# Reshaping a minibinder against the phosphocarrier protein HPr

The surface covered by the binder was a mostly helical patch of HPr, the phosphotransferase system's phosphocarrier protein, from Oscillospiraceae. Exposed leucine, isoleucine and methionine side chains lay among polar and charged neighbours.

Target sequence: MCIIMLEKKFTIGCKQGFHLRPAQALMEAATGFSSSIVVKKDNSDNEADAKSILGLMSLGLDYNQPVTVVVEGDDEADALAAVEKLFLSNFGE

Starting binder, 63 residues: MSAEEMLEVIREFVRNIRRDGVASARLARAFEREMLRAARKFKSARDRRTFREIFREYMRLVQ

Folding the sequences together gives this model.
Amino acid sequence: MCIIMLEKKFTIGCKQGFHLRPAQALMEAATGFSSSIVVKKDNSDNEADAKSILGLMSLGLDYNQPVTVVVEGDDEADALAAVEKLFLSNFGE
Amino acid sequence: MSAEEMLEVIREFVRNIRRDGVASARLARAFEREMLRAARKFKSARDRRTFREIFREYMRLVQ
């Protein structure tokens, strides 16, 4: 049942960039879902599994960096909603 | 991604831990697993030595 894939564009609102604390928040939220969740750094070939803390930190996401989040799986709608909530709240920062 | 780039990411993670502490055991376990998995791909003796030094510091910080 994986014929639907969701994607949504976001912009990094963390003024100090996407450092360990936002990366941890995203990873911890992402691991609660069975869906694949991938963060793509727009205007580059770089992407990371949102469930990988090293992957997320390796993207080098600065303030105002556009990203595309791609979600695919049985709980993809719930997963995307959770990710969206984090981006809207700037990961609690 | 090159070994040099990955080592720099690992250094940055440990630097953040040194400055702020680790926020949870889950984060520490995830990072440890990913570091050890990444280290299997370091081919040069220099890169492996660099990783071992960083990993020792990580272990000391999370004890």

All structures here were computed rather than measured, so every effect on binding is a prediction.

Initially, the binder's first helix laid Phe13 against target Leu20, Ile53 and Met57. From its second helix, Phe31 met target Ile53 and Leu54, while Glu34 hydrogen-bonded to their backbone and to target Ser52. Each variant was made from the best design so far, called the reference, and its mutations were kept only if it became the new reference.

## 1. p.Glu12Arg

For this binder, p.Glu12Arg was predicted to be roughly binding-neutral. The first-helix glutamate had rested against target Met57, whereas arginine hydrogen-bonded to that residue's backbone. Binder Ser24 gained a hydrogen bond to target Gln24, but binder Phe31 left target Ile53, so the changes may have cancelled.

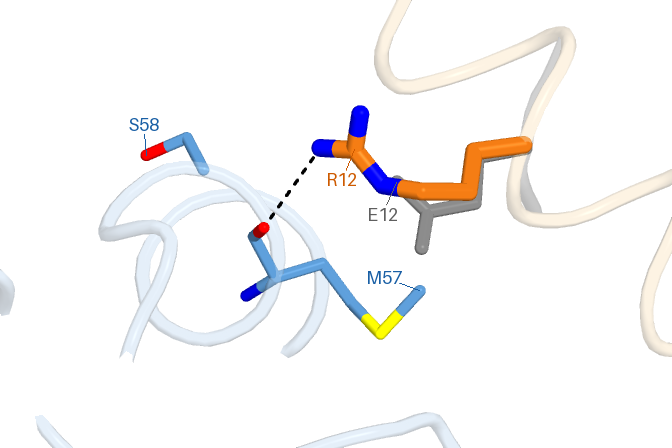
The p.Glu12Arg site, with the old side chain gray, the new one orange, and target Met57 and Ser58 blue. The close-ups each come from a single predicted structure, whose polar contacts are dashed; the description keeps to bonds found in a majority of the models.

## 2. p.Phe13Glu

In terms of predicted binding, p.Phe13Glu made the binder inferior to the reference. The ring had covered target Leu20, Ile53 and Met57, and without it the binder could not be placed reliably. A carboxylate probably cost too much to desolvate against these hydrocarbon-rich side chains.

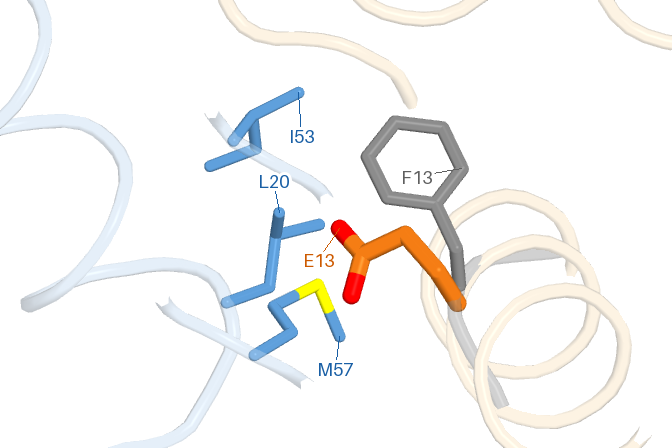
Mutation p.Phe13Glu, overlaid on the reference pose beside target Leu20, Ile53 and Met57.

## 3. p.Phe13Ser, p.Arg26His, p.Phe31Ala, p.Glu34Ile

Modelled binding, given p.Phe13Ser, p.Arg26His, p.Phe31Ala and p.Glu34Ile, dropped. No dependable complex emerged. Binder Arg26 had only grazed target Glu28, but the other mutations removed both rings from target Ile53 and the carboxylate from target Ser52. Any of these losses could have contributed.

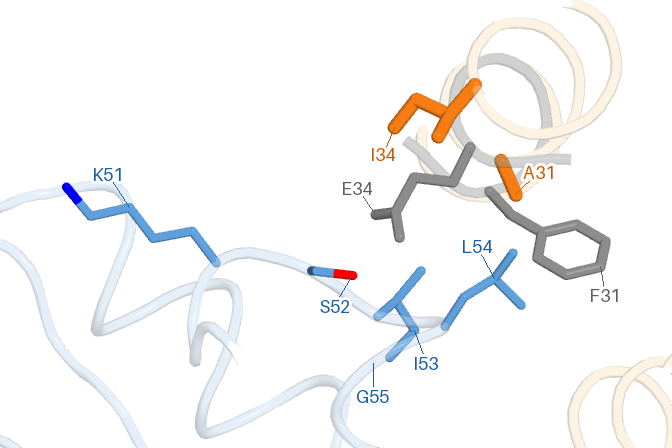
Mutations p.Glu34Ile and p.Phe31Ala, overlaid on the reference pose near target Lys51 through Gly55.

## 4. p.Asn16Thr, p.Leu27Phe, p.Phe31Tyr, p.Glu34Arg

This variant tried p.Asn16Thr, p.Leu27Phe, p.Phe31Tyr and p.Glu34Arg; binding fell, according to the model. Binder Asn16 had touched target Leu20, and binder Leu27 target Gln24 and Ile53, but the new arrangement was uncertain. Crowding near target Ile53 and charge reversal beside target Ser52 were both plausible causes.

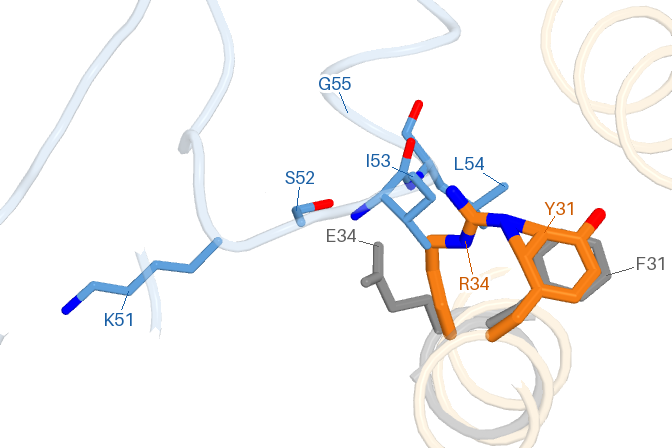
Mutations p.Glu34Arg and p.Phe31Tyr, superposed on the reference pose near target Lys51 through Gly55.

## 5. p.Ile10Trp, p.Glu12Ile, p.Ala30Leu, p.Glu34Ser

For this binder, p.Ile10Trp, p.Glu12Ile, p.Ala30Leu and p.Glu34Ser together hindered predicted binding. Bulk was added where binder Ile10 had met target Leu54 and binder Ala30 had skimmed target Met27 and Ile53. Serine was also probably too short to reproduce the hydrogen bonds of binder Glu34, though no trustworthy pose was available to check.

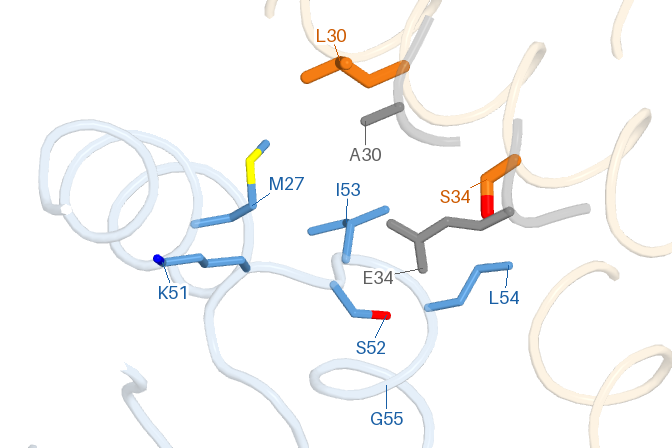
Mutations p.Glu34Ser and p.Ala30Leu, with target Met27 and Lys51 through Gly55.

## 6. p.Val9Leu, p.Glu12His, p.Arg26Tyr, p.Leu27Asn

In terms of computed binding, p.Val9Leu, p.Glu12His, p.Arg26Tyr and p.Leu27Asn left the binder below the reference. Its placement became unclear. Binder Val9 had sat against target Ser58, where leucine might have fitted poorly, and asparagine put a polar amide near target Ile53. Neither effect was isolated.

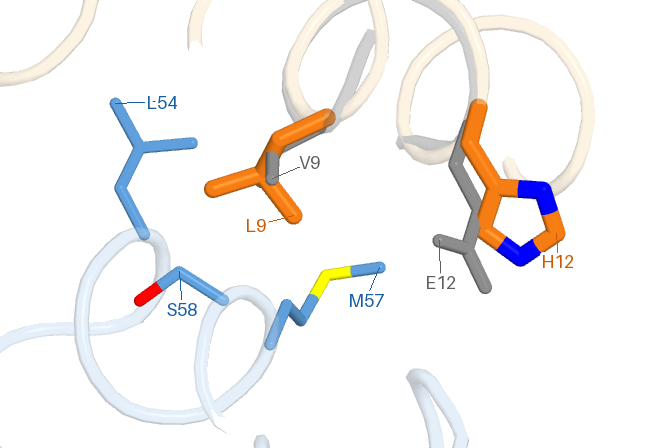
Mutations p.Val9Leu and p.Glu12His, overlaid on the reference pose beside target Leu54, Met57 and Ser58.

## 7. p.Val9Asn, p.Ser24Thr, p.Glu34Trp, p.Met35Pro

Expected binding, given p.Val9Asn, p.Ser24Thr, p.Glu34Trp and p.Met35Pro, declined. The binder found no convincing position. Its loop residue Ser24 had hydrogen-bonded to target Glu28, and its Glu34 to target Ser52. Besides altering both, the variant put proline, which lacks a backbone amide hydrogen, into the second helix and may have distorted it.

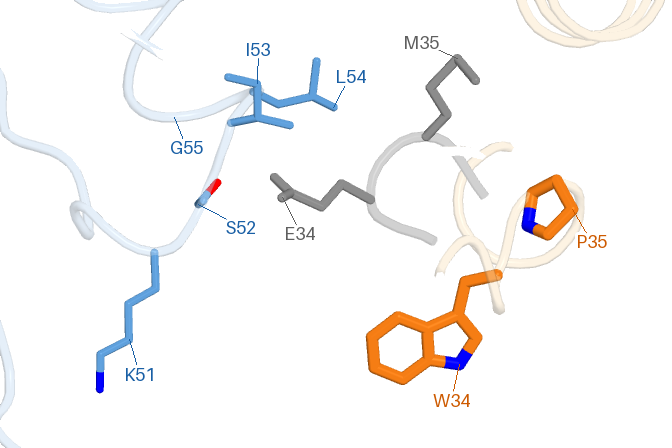
Mutations p.Glu34Trp and p.Met35Pro, superposed on the reference pose near target Lys51 through Gly55.

## 8. p.Glu34Trp

Here p.Glu34Trp was tried alone; binding dropped in the model. This mutation was enough to leave the pose unresolved. Glutamate had engaged target Ser52 and the backbone of Ile53 and Leu54 at the start of a helix, where free amide groups welcome a negative charge. Tryptophan presumably could not provide that cap.

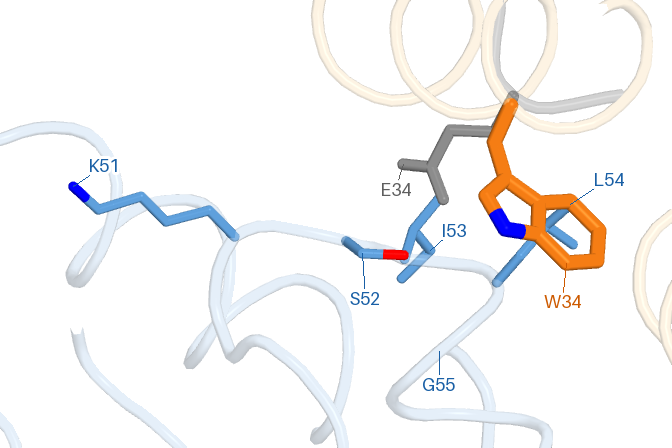
Mutation p.Glu34Trp, overlaid on the reference pose near target Lys51 through Gly55.

## 9. p.Val9Thr

For this binder, p.Val9Thr helped predicted binding, and the variant became the reference. Valine in the first helix had contacted target Ser58, while threonine also reached target Leu54 and Met57. Its similar branched shape, now bearing a hydroxyl, may have suited this partly polar edge, although no new hydrogen bond appeared.

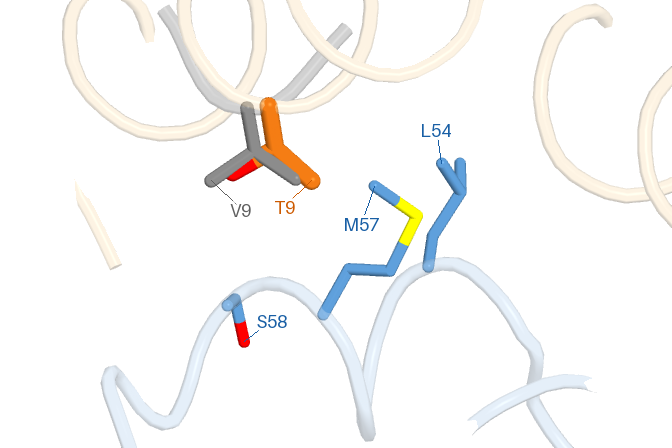
Mutation p.Val9Thr, with target Leu54, Met57 and Ser58.

## 10. p.Met35Leu

In terms of modelled binding, p.Met35Leu made the binder far superior to the reference, which it replaced. Methionine had scarcely reached target Leu54, whereas leucine settled against it from the second helix.

Binder Phe13 also gained target Leu54, binder Ile17 met target Leu20, and binder Leu27 exchanged target Ile53 for Glu28. Meanwhile, binder Glu12 loosened from target Met57, and binder Ser24 lost its hydrogen bond to target Glu28. The branched, less flexible leucine seemingly seated the whole hydrophobic face better.

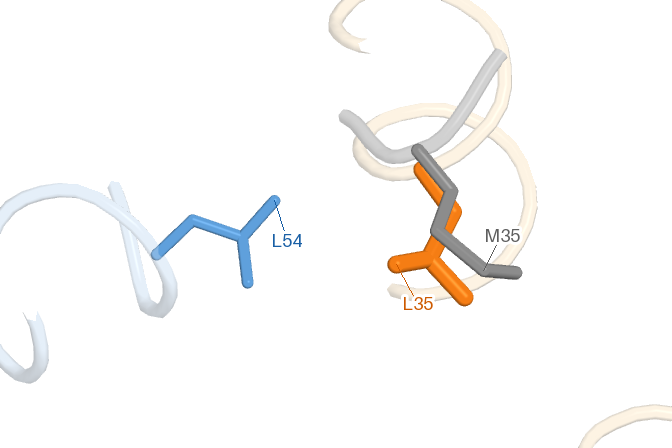
Mutation p.Met35Leu, with target Leu54.

## 11. p.Glu12Met, p.Phe13Met, p.Asp20Ala, p.Leu35Lys

Predicted binding, given p.Glu12Met, p.Phe13Met, p.Asp20Ala and p.Leu35Lys, dropped sharply. The geometry of the complex was left in doubt. Lysine brought charge to the contact with target Leu54, alanine removed an acid beside target Arg21, and the ring at binder position 13 was gone. Their separate costs could not be distinguished.

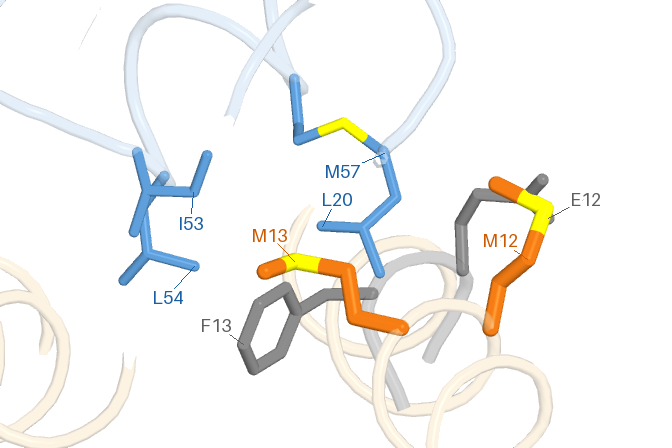
Mutations p.Phe13Met and p.Glu12Met, with target Leu20, Ile53, Leu54 and Met57.

## 12. p.Phe31Arg

This variant tried p.Phe31Arg; computed binding fell steeply. In the reference, this second-helix ring lay against target Gln24, Met27 and Ile53. Arginine yielded no credible pose, probably because its charged group was poorly accommodated on that largely nonpolar surface.

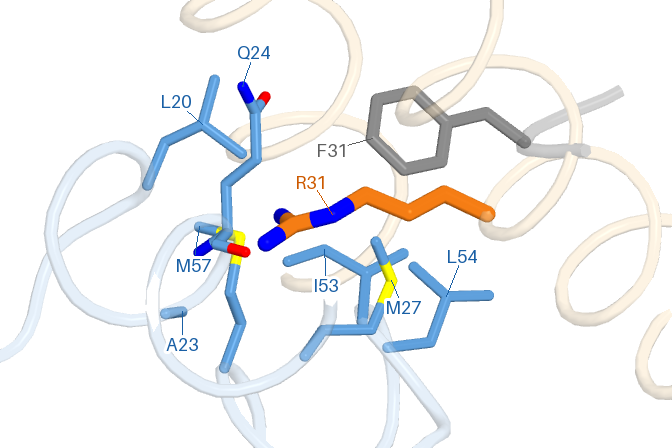
Mutation p.Phe31Arg, overlaid on the reference pose among target residues including Gln24, Met27 and Ile53.

## 13. p.Phe31Met

For this binder, p.Phe31Met was about binding-neutral in the prediction, so phenylalanine stayed. Methionine retained target Met27 and Ile53 but not Gln24, suggesting that hydrophobicity mattered more here than aromaticity. Hydrogen bonds appeared from binder Gly21, Ser24 and Arg26 to target Gln24, Glu28 and Thr31, respectively, perhaps offsetting packing lost around target Met57 and Ser58.

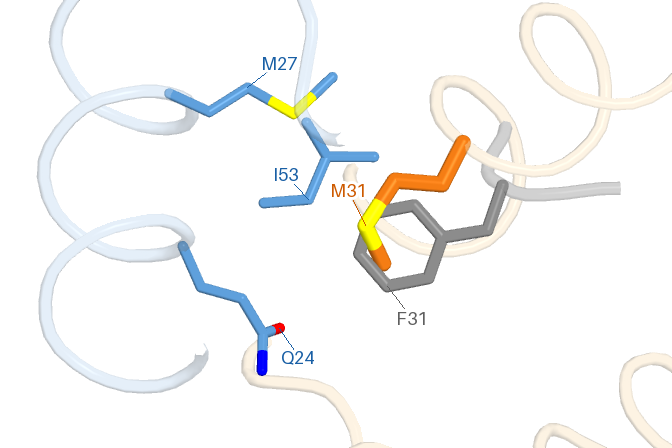
Mutation p.Phe31Met, with target Gln24, Met27 and Ile53.

## 14. p.Phe13Leu

In terms of expected binding, p.Phe13Leu made the binder superior to the reference and was carried forward. Leucine kept target Ile53 but gave up Leu20, Leu54 and Met57. Elsewhere, binder Glu12, Phe31 and Glu34 gained packing against target Met57, Leu20 and Ile53, respectively. The leucine's own contacts did not explain the gain, but a smaller hydrophobe may have let its neighbours settle closer.

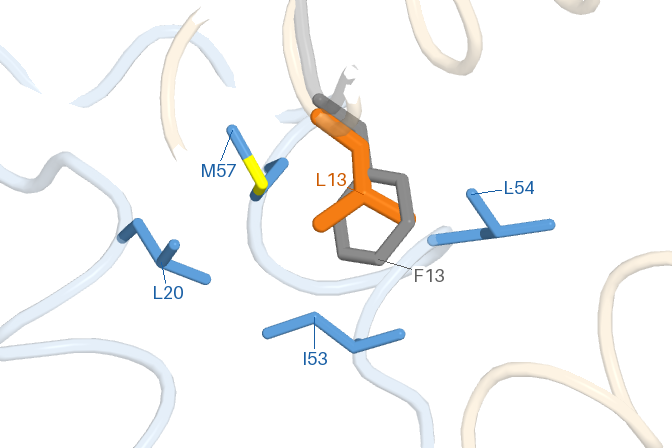
Mutation p.Phe13Leu, with target Leu20, Ile53, Leu54 and Met57.

## 15. p.Glu12Ile, p.Leu13Ile, p.Leu27Lys, p.Glu34Ser

Modelled binding, given p.Glu12Ile, p.Leu13Ile, p.Leu27Lys and p.Glu34Ser, fell a long way. No reliable placement remained. Losing the glutamate cap on target Ser52 through Leu54 was a likely contributor, though altered side chains facing target Met57, Ile53 and Gln24 could have added to it.

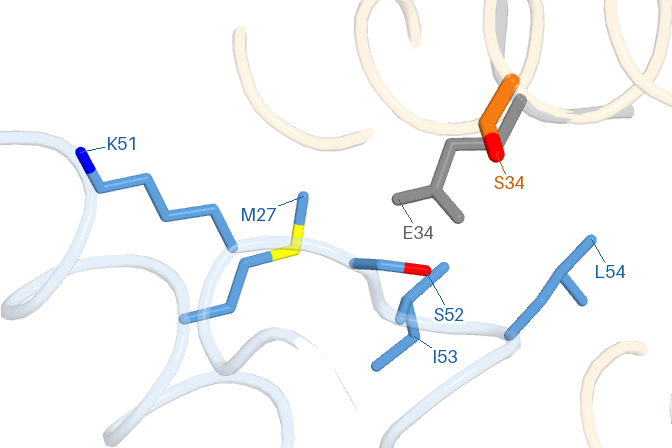
Mutation p.Glu34Ser, superposed on the reference pose near target Met27 and Lys51 through Leu54.

## 16. p.Leu27Val

Here p.Leu27Val was tried; binding weakened, according to the model. Leucine had leaned on target Gln24, and valine added target Met27 and Glu28. Binder Met6 also reached target Leu54, but binder Asn16 lost its hydrogen bond to the backbone of target Leu20. That loss, or valine's poorer fit to a helical backbone, may have outweighed the wider contact.

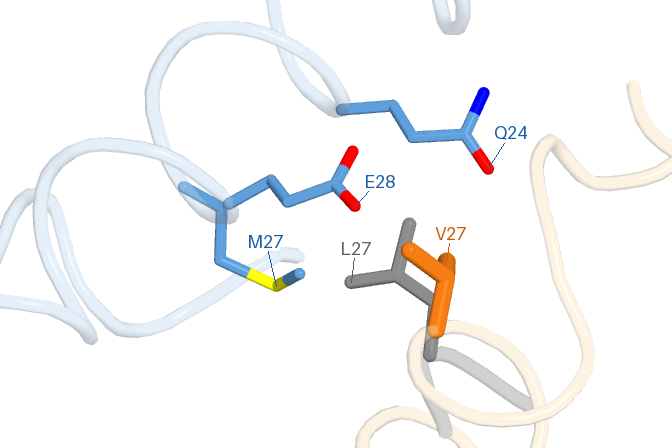
Mutation p.Leu27Val, with target Gln24, Met27 and Glu28.

## 17. p.Asn16Phe

For this binder, p.Asn16Phe hindered computed binding. The first-helix asparagine had both touched target Leu20 and hydrogen-bonded to its backbone. Phenylalanine gave up that bond and spread over target His19, Leu20 and Met57. Binder Leu13 shifted from target Ile53 to Leu20, and the backbone of binder Ala23 lost its hydrogen bond to target Gln24, suggesting that the ring displaced its neighbours.

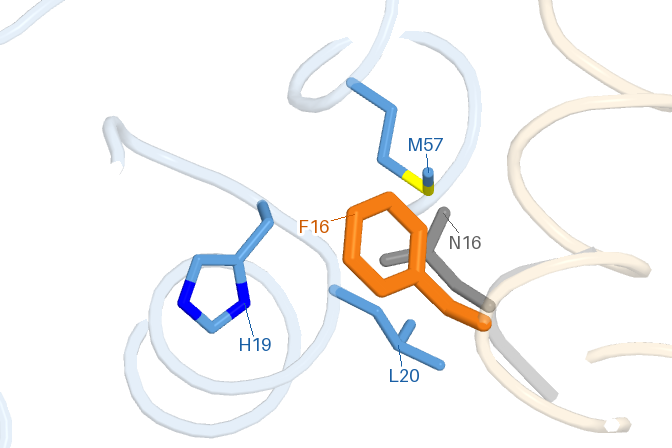
Mutation p.Asn16Phe, with target His19, Leu20 and Met57.

## 18. p.Arg15Glu, p.Asn16Gly, p.Ala23Ser, p.Leu27Met

In terms of predicted binding, p.Arg15Glu, p.Asn16Gly, p.Ala23Ser and p.Leu27Met lifted the binder above the reference, and all were kept. In the binder's loop, Ser23 preserved the backbone bond to target Gln24 and added side-chain hydrogen bonds to target Gln24 and Glu28. The new methionine lay against target Met27 and Glu28, where leucine had met Gln24.

Binder position 15 made no lasting contact before or after, and Gly16 only brushed target Leu20, giving up the asparagine's hydrogen bond. Binder Leu13 gained target Leu20 and binder Arg26 hydrogen-bonded to target Thr31, while binder Glu12 left target Met57. The added polar contacts may have helped, but no single mutation could be credited.

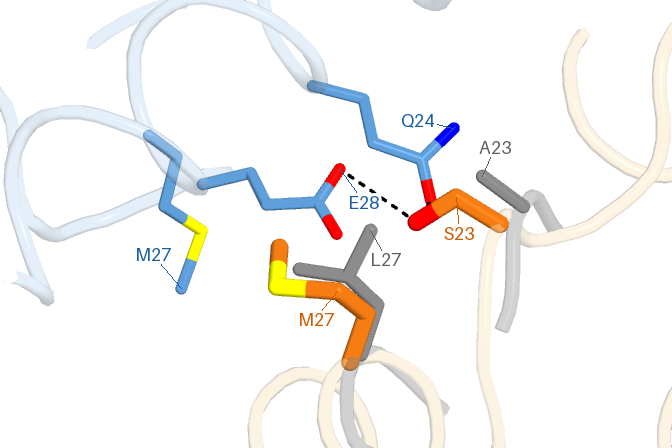
Mutations p.Leu27Met and p.Ala23Ser, with target Gln24, Met27 and Glu28.

## What this surface wants from a binder

The best design was variant 18, predicted to bind far better than the start, with a confidently modelled interface. It carried p.Val9Thr, p.Phe13Leu, p.Arg15Glu, p.Asn16Gly, p.Ala23Ser, p.Leu27Met and p.Met35Leu.

Final sequence: MSAEEMLETIRELVEGIRRDGVSSARMARAFERELLRAARKFKSARDRRTFREIFREYMRLVQ

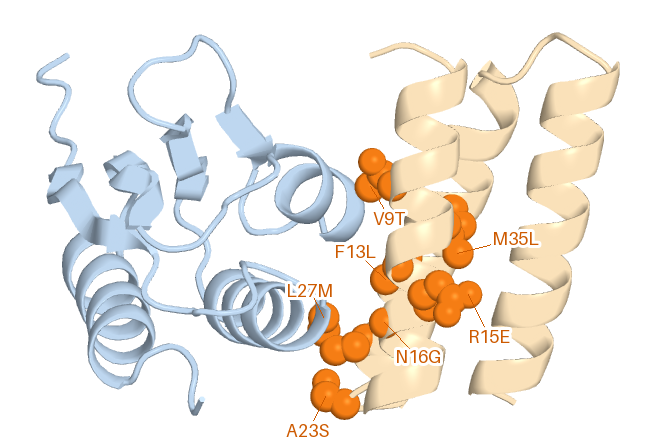
The final complex, with the target pale blue, the binder pale orange and side chains that differ from the start as orange spheres.

The predictions favored hydrophobic cover over target Leu20, Met27, Ile53, Leu54 and Met57. On the binder, that meant leucine at positions 13 and 35 and phenylalanine or methionine at 31, supported by Ile10 and Ile17, with threonine at 9 on the edge. They also favored keeping binder Glu34 to cap the target helix beside Ser52.

Around this core, the preferred design paired binder Asp20 with target Arg21 in a salt bridge, Ser23 with target Gln24 and Glu28, and Arg26 with target Thr31, although none of these was tested alone.

The predictions disfavored glutamate at binder position 13 and arginine at 31, both charges in the hydrophobic core, along with a bulky ring at 16, valine at 27 and every variant that replaced Glu34. A side chain's fit with its neighbours appeared to matter more than how much of the target it touched.